# Shaping a minibinder for a YchJ family protein

The target is a YchJ family protein from Flavobacterium sp., possibly a single domain of it. The site combines a helical stretch with neighbouring strands and loops, mixing aromatic and polar side chains.

Target sequence: MNHTNPCPCGSHLTLEECCLPYIQYEAMVTTSEKLMRSRFTAFYLHDAEYLYKTTHVSQKKYTNKSDILTWAQQNIWQKLEILNSTENTVEFKAYYLDENKIQQIHHEKSTFILFQNHWFYVDGKFY

Starting 75-residue minibinder: MSEEEIEEAVVRLLEKIKKSGRKSRFYMKGGAVQIFNRYGIRSEEDKETFKRILREKLSEEEYREIAEKLLEILE

Here is the predicted structure of the unmutated complex.
């Protein structure tokens, strides 16, 4: 794996300096925005385990790792644009090509919760 | 958008999810995003019309479960 490439999340840091330590469980995510950036990078890397583990327990019954993996693999993730962040919310646009190679924009205001010093994705309103 | 165009979008989304056999939240939310983009459903008025028509589909057995889950996602 080439860790010197720019991080897919658009932070202008390298993957190794930005999201990779979080995805490898080598560092703790300290903000909701960092969790959002690392989750986008996890989609890019097809890391369904990270995506599942960082989903709040209240939402896990509505999905499974196999569906997350298939969704991540069916799409070509292009970029993440953070529009606004608060302590518990992140509004963003995720750009990707779907399985028919049509460009899609996923615009969402996501809600996150801090539980026992770990950030989790809960859900969000998409536009 | 006309109500007829929005109804076509509702039905297309319901059929897409039904044919996929995948009802997890990631798939259903992703499908909704793609349909909104395809039909240009962006205004709050058009989204409210989409949800109203989707609620009408709760009376149809083949769509009831999918429509319930989509409404939870869109609310």
């Amino acid at each position: 794996m080439n860790h010197t490439n720019p991080c897919p999340c658009g932070s202008h840091l390298t993957l190794e300096e930005c999201c990779l330590p979080y995805i490898q469980y080598e560092a703790m995510v300290t903000t909701s925005e960092k969790l959002m950036r690392s989750r986008f990078t996890a989609f890019y890397l097809h890391d369904a385990e990270y995506l599942y583990k960082t989903t709040h327990v209240s939402q896990k019954k509505y999905t499974n790792k196999s569906d997350i993996l298939t969704w991540a693999q069916q799409n070509i993730w292009q970029k993440l644009e953070i529009l606004n962040s608060t302590e518990n919310t992140v509004e963003f646009k995720a750009y990707y090509l779907d399985e028919n190679k049509i460009q899609q924009i996923h615009h969402e205001k996501s809600t996150f919760i801090l539980f026992q010093n770990h950030w989790f994705y809960v859900d969000g309103k998409f536009y | 958008m006309s109500e007829e165009e929005i109804e076509e979008a509702v039905v297309r989304l319901l059929e897409k999810i039904k044919k996929s056999g995948r009802k997890s939240r990631f798939y259903m939310k992703g499908g909704a995003v793609q349909i909104f983009n395809r039909y240009g459903i962006r205004s709050e008025e058009d989204k409210e019309t989409f949800k109203r028509i989707l609620r009408e589909k709760l009376s149809e057995e083949e769509y009831r479960e999918i429509a319930e889950k989509l409404l939870e996602i869109l609310e």

The binder meets the target mainly through its second helix and the loop before it. Each candidate mutates the best design so far and is compared with it. All structures and binding outcomes here are computed, not measured.

## 1. F26S

Binder F26, in the second helix, rests against target F43, T63 and I68. With F26S, predicted affinity is far lower, and no reliable bound arrangement emerges. Serine is probably too small and polar for this largely hydrophobic patch.

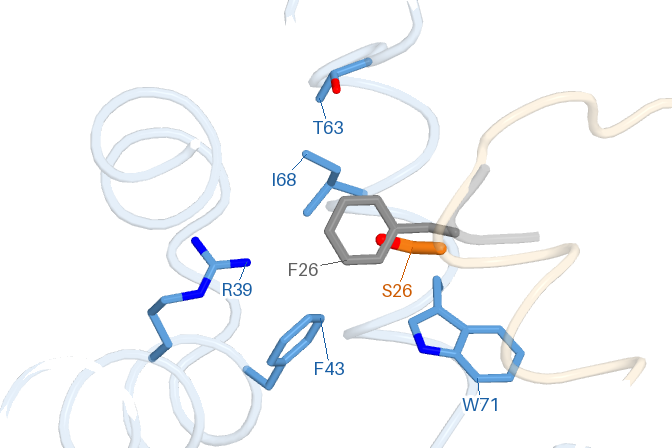
F26S near target F43, T63 and I68, with the old side chain gray, the new one orange and target residues blue. Dashes in these pictures mark polar contacts in a single prediction; the discussion ignores those that don't recur across predictions.

## 2. G30L and Q34L

Binder G30 grazes target W71 and Y96, while binder Q34 lies against W71 and Q104 and hydrogen-bonds to Y96. Both become leucine, and the predicted grip loosens greatly. The binder's placement turns uncertain. Crowding at 30 or a lost hydrogen bond at 34 could be responsible.

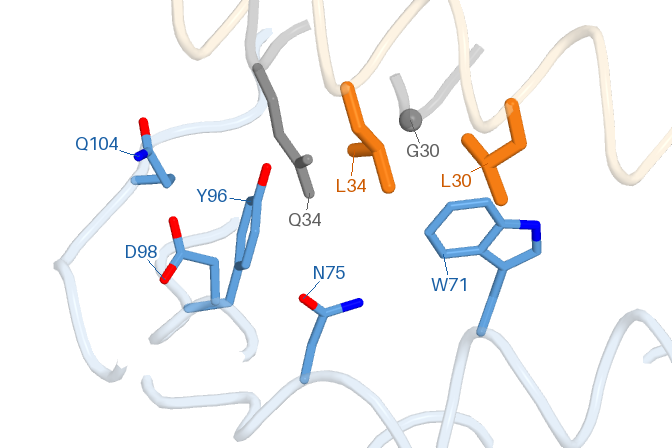
G30L and Q34L beside target W71, Y96 and Q104.

## 3. L74W

Binder L74, in the fourth helix, touches target F126. L74W is expected to leave the binder holding more tightly, and it is carried forward.

The tryptophan makes no lasting target contact. Elsewhere, binder R22 gains a hydrogen bond to target S66 and binder F26 a backbone one to Y62, while binder R25 and K29 lose salt bridges to target D123. These shifts do not clearly explain the gain.

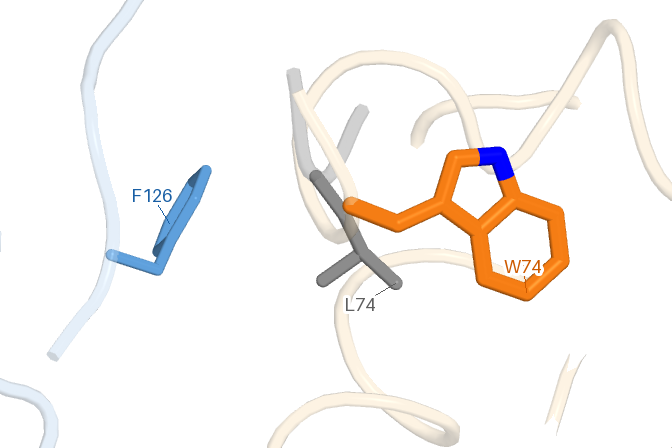
L74W with target F126.

## 4. R22F

In the binder's loop, R22 forms a salt bridge with target D67 and hydrogen bonds with S66 and T70. The R22F variant has far lower computed affinity, with no dependable docking. Phenylalanine offers neither charge nor hydrogen-bonding groups, which this polar patch likely needs.

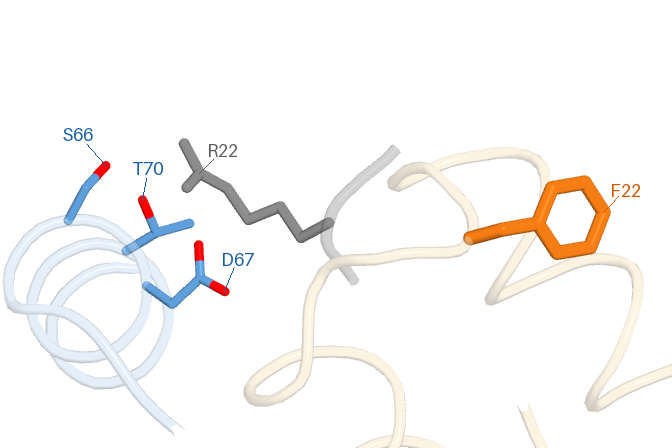
R22F overlaid on the earlier design's pose, near target S66, D67 and T70.

## 5. R38M

Binder R38, late in the second helix, only brushes target I102. Introducing R38M is predicted to lower binding sharply. Methionine finds no stable partner, although binder W74 now reaches target F126. The contacts leave so large a loss unexplained.

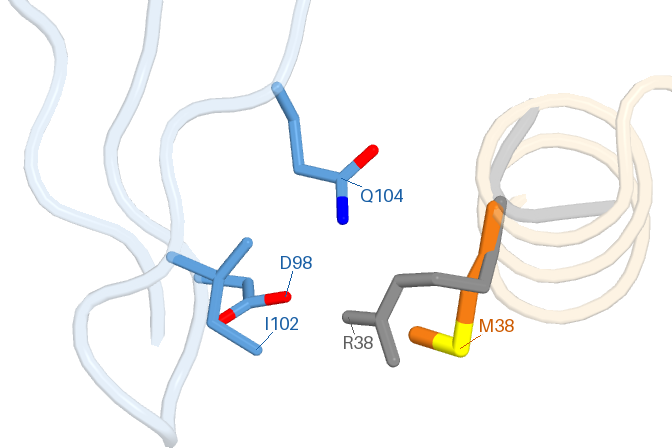
R38M near target D98, I102 and Q104.

## 6. S24G

Binder S24, in the loop, hydrogen-bonds to target D67 through both backbone and side chain. According to the prediction, S24G makes the binder much worse at holding the target. No convincing complex forms, perhaps because glycine removes the hydroxyl and makes the loop floppier.

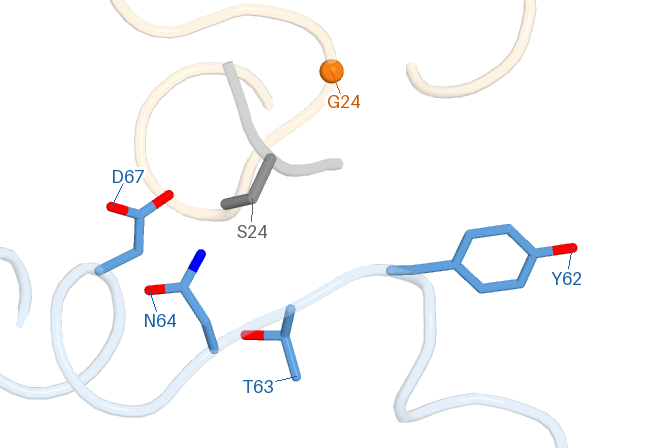
S24G superimposed on the earlier design's pose, beside target T63, N64 and D67.

## 7. K29R

Binder K29, in the second helix, leans on target F126. Modelled affinity comes out higher with K29R, so the mutation stays.

Arginine keeps that contact and adds a salt bridge to target D123, plausibly because its longer, flat-ended side chain can serve both partners. Binder K16 also gains a hydrogen bond to target Q74, and binder R38 settles against target I102.

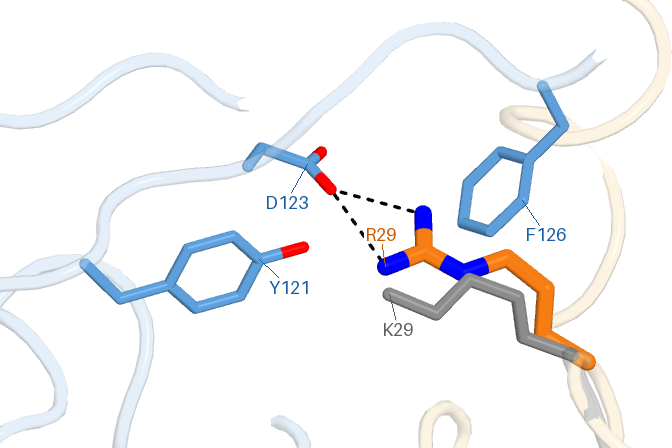
K29R with target Y121, D123 and F126.

## 8. K16N and R29E

Binder K16, in the first helix, hydrogen-bonds to target Q74 and pairs with E99, while binder R29 engages target D123 and F126. The binder takes on K16N and R29E, and its computed grip becomes far looser. It has no well-defined position. Glutamate may repel target D123, but both salt bridges are removed together, so the blame cannot be divided.

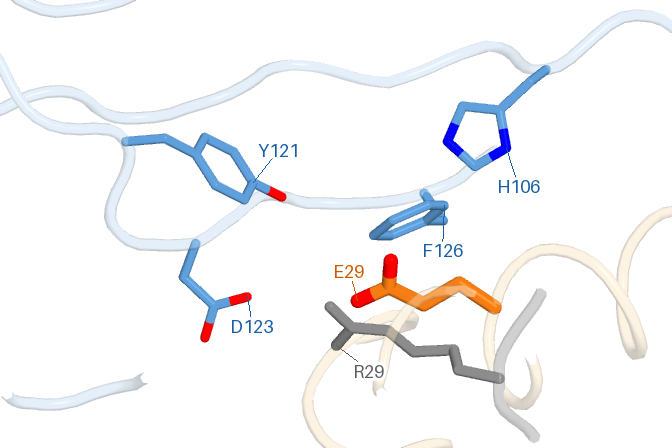
R29E near target H106, D123 and F126.

## 9. S24Q and R25I

Binder S24 holds target D67. Its neighbour R25 hydrogen-bonds to target Q59 and meets Y62 through both packing and a backbone hydrogen bond. Together, S24Q and R25I are expected to leave binding much weaker. The complex cannot be modelled with confidence. Glutamine may be too long for serine's spot, or branched isoleucine may disturb the start of the helix.

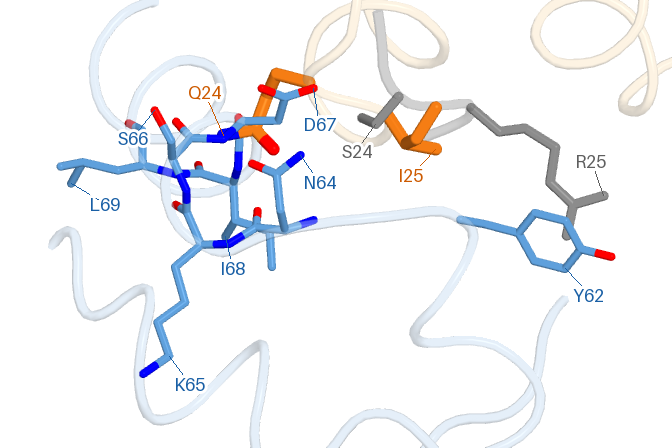
S24Q and R25I placed on the earlier design's pose, near target Y62, N64 and D67.

## 10. K16E

Binder K16, the partner of target Q74 and E99, now changes alone. For K16E, predicted affinity is far lower, and the binder finds no clear seat. Reversing the charge probably turns attraction to target E99 into repulsion.

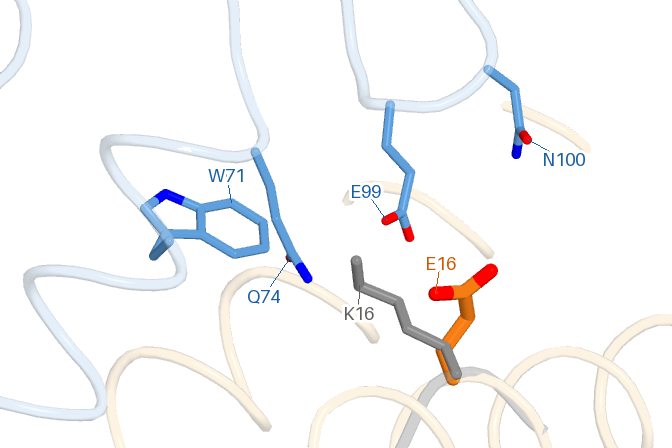
K16E overlaid on the earlier design's pose, with target Q74 and E99.

## 11. R22H and E72H

Binder R22 spans target S66, D67 and T70, whereas binder E72, in the fourth helix, has no regular partner. Introducing R22H and E72H lowers modelled binding greatly.

Binder H22 hydrogen-bonds to target D67 and T70 but loses the salt bridge and S66. Binder H72 reaches target D123 and F126. The lost charge at 22 is a plausible cause, consistent with R22F, though neither histidine is tested alone.

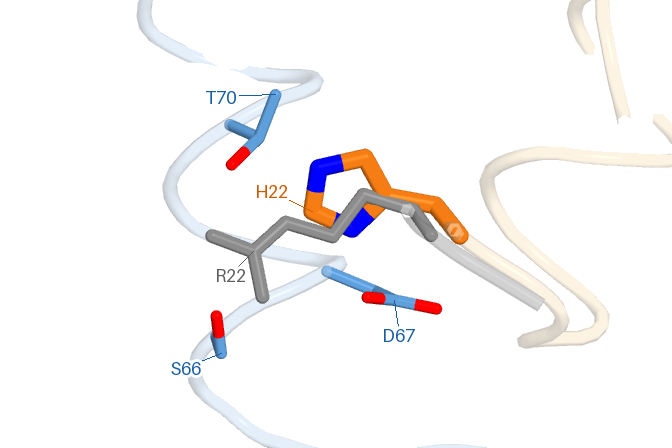
R22H beside target S66, D67 and T70.

## 12. R25M

Binder R25 contacts target Q59 and Y62. The prediction has R25M making the binder far worse at holding on.

Methionine keeps the backbone bond to target Y62 and adds packing against T63 and Y121. However, the Q59 hydrogen bond disappears, and binder K16 loses both its partners. Extra packing apparently cannot replace those polar links.

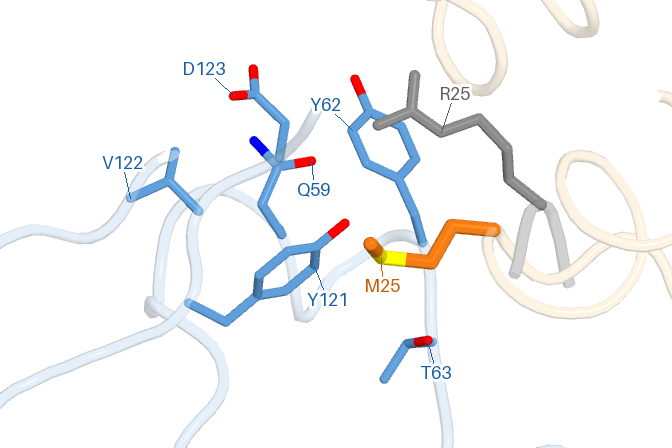
R25M among target Q59, Y62, T63 and Y121.

## 13. F26V and R38V

Binder F26 nestles among target F43, T63, D67, I68 and W71 and bonds to Y62's backbone, while binder R38 touches target I102. With F26V and R38V, predicted affinity is lower.

Binder V26 retains only target D67 and W71, and V38 has no persistent contact. Valine seems too short at 26, although losing arginine at 38, already costly in R38M, may contribute.

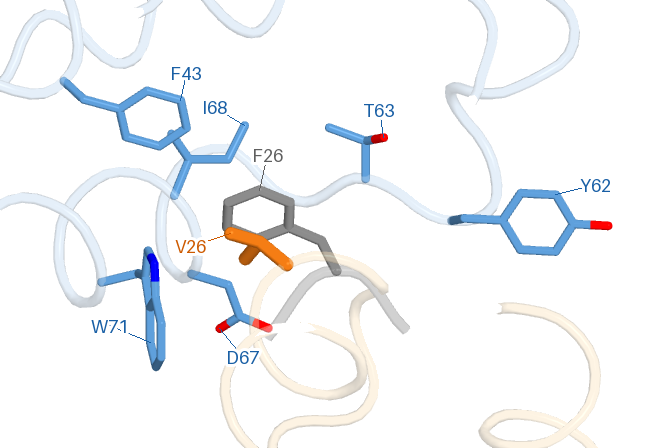
F26V near target F43, T63, I68 and W71.

## 14. G30N and V33Y

In the binder's second helix, G30 skims target W71 and V33 rests on target F126. The design receives G30N and V33Y, and its predicted grip tightens. Both are kept.

Binder N30 now sits against target W71. Binder Y33 contacts target H106, F126 and Y127 and hydrogen-bonds to the backbones of H107 and Y127. A ring tipped with a hydroxyl likely suits this aromatic surface with accessible backbone, but either mutation could supply the gain.

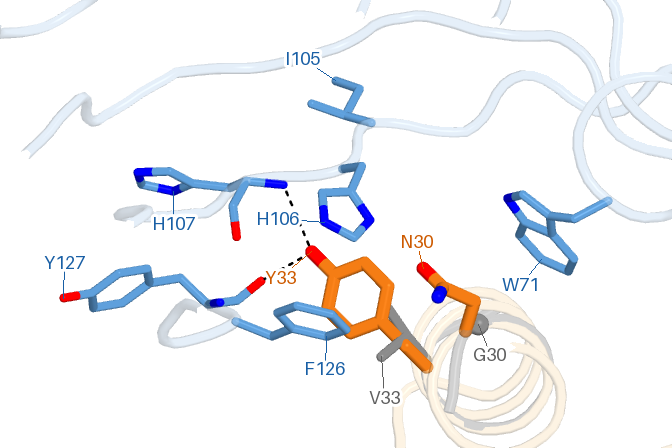
G30N and V33Y with target W71, H106, H107, F126 and Y127.

## 15. K23R and Q34N

Binder K23, in the loop, hardly reaches target D67. Binder Q34 touches target W71, D98 and Q104 and hydrogen-bonds to N75 and Y96. K23R with Q34N is expected to leave binding about as tight, and the pair is not adopted.

Binder R23 stays marginal, while N34 keeps the bond to target Y96 and adds one from its backbone to Q104. The shorter amide seems to do a similar job.

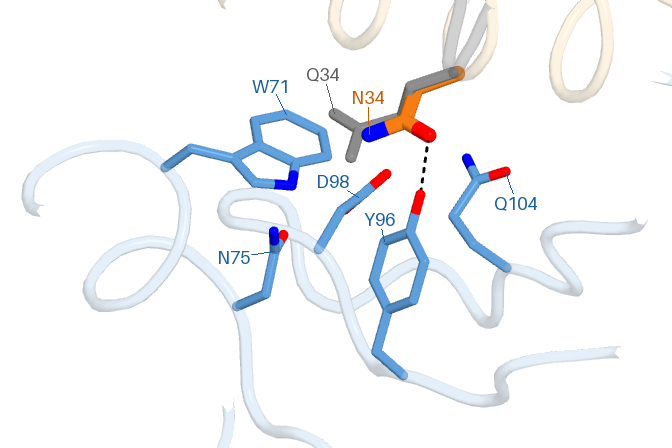
Q34N beside target N75, Y96 and Q104.

## 16. K23S and F26M

Binder K23 lies at the fringe of target D67, and binder F26 fills the patch around target F43, T63 and I68. According to the prediction, K23S with F26M makes the binder better at holding the target, and both are retained.

Binder S23 gains a backbone hydrogen bond to target D67. Binder M26 keeps target Y62, T63, D67 and I68 but gives up F43 and W71. A flexible hydrophobic chain may let the loop settle better, though the two effects are not separated.

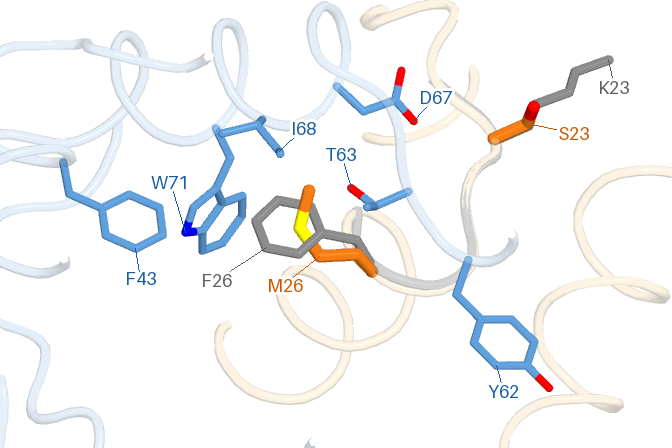
K23S and F26M near target Y62, T63, D67 and I68.

## What this target wants

The best design overall is candidate 16, carrying K23S, F26M, K29R, G30N, V33Y and L74W. It is predicted to bind far better than the start, with a confidently modelled interface.

Final sequence: MSEEEIEEAVVRLLEKIKKSGRSSRMYMRNGAYQIFNRYGIRSEEDKETFKRILREKLSEEEYREIAEKLLEIWE

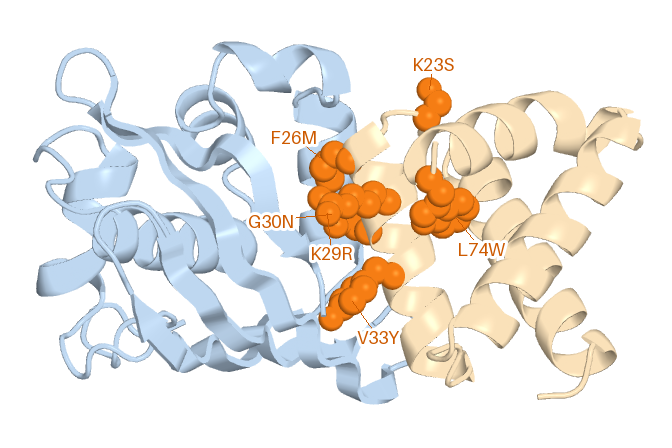
The final complex, with the target pale blue, the binder pale orange and side chains changed from the start as orange spheres.

Around target D67, the predictions favor a polar binder loop, with arginine at 22 and serine at 24, joined in the final design by serine at 23. Next to it, they favor arginine at 25 against target Y62 and a sizeable hydrophobic residue, phenylalanine or methionine, at 26 against target T63 and I68.

Further along the binder, they favor arginine at 29 by target F126, the pairing of N30 and Y33 against the target's aromatic residues, and an amide at 34 for target Y96. Binder K16, facing target E99, is worth keeping, as are R38 and W74, whose contacts understate their predicted value.

The predictions argue against acidic residues facing target E99 or D123, small side chains at binder position 26, and hydrophobic replacements for the interface arginines, even where these add packing.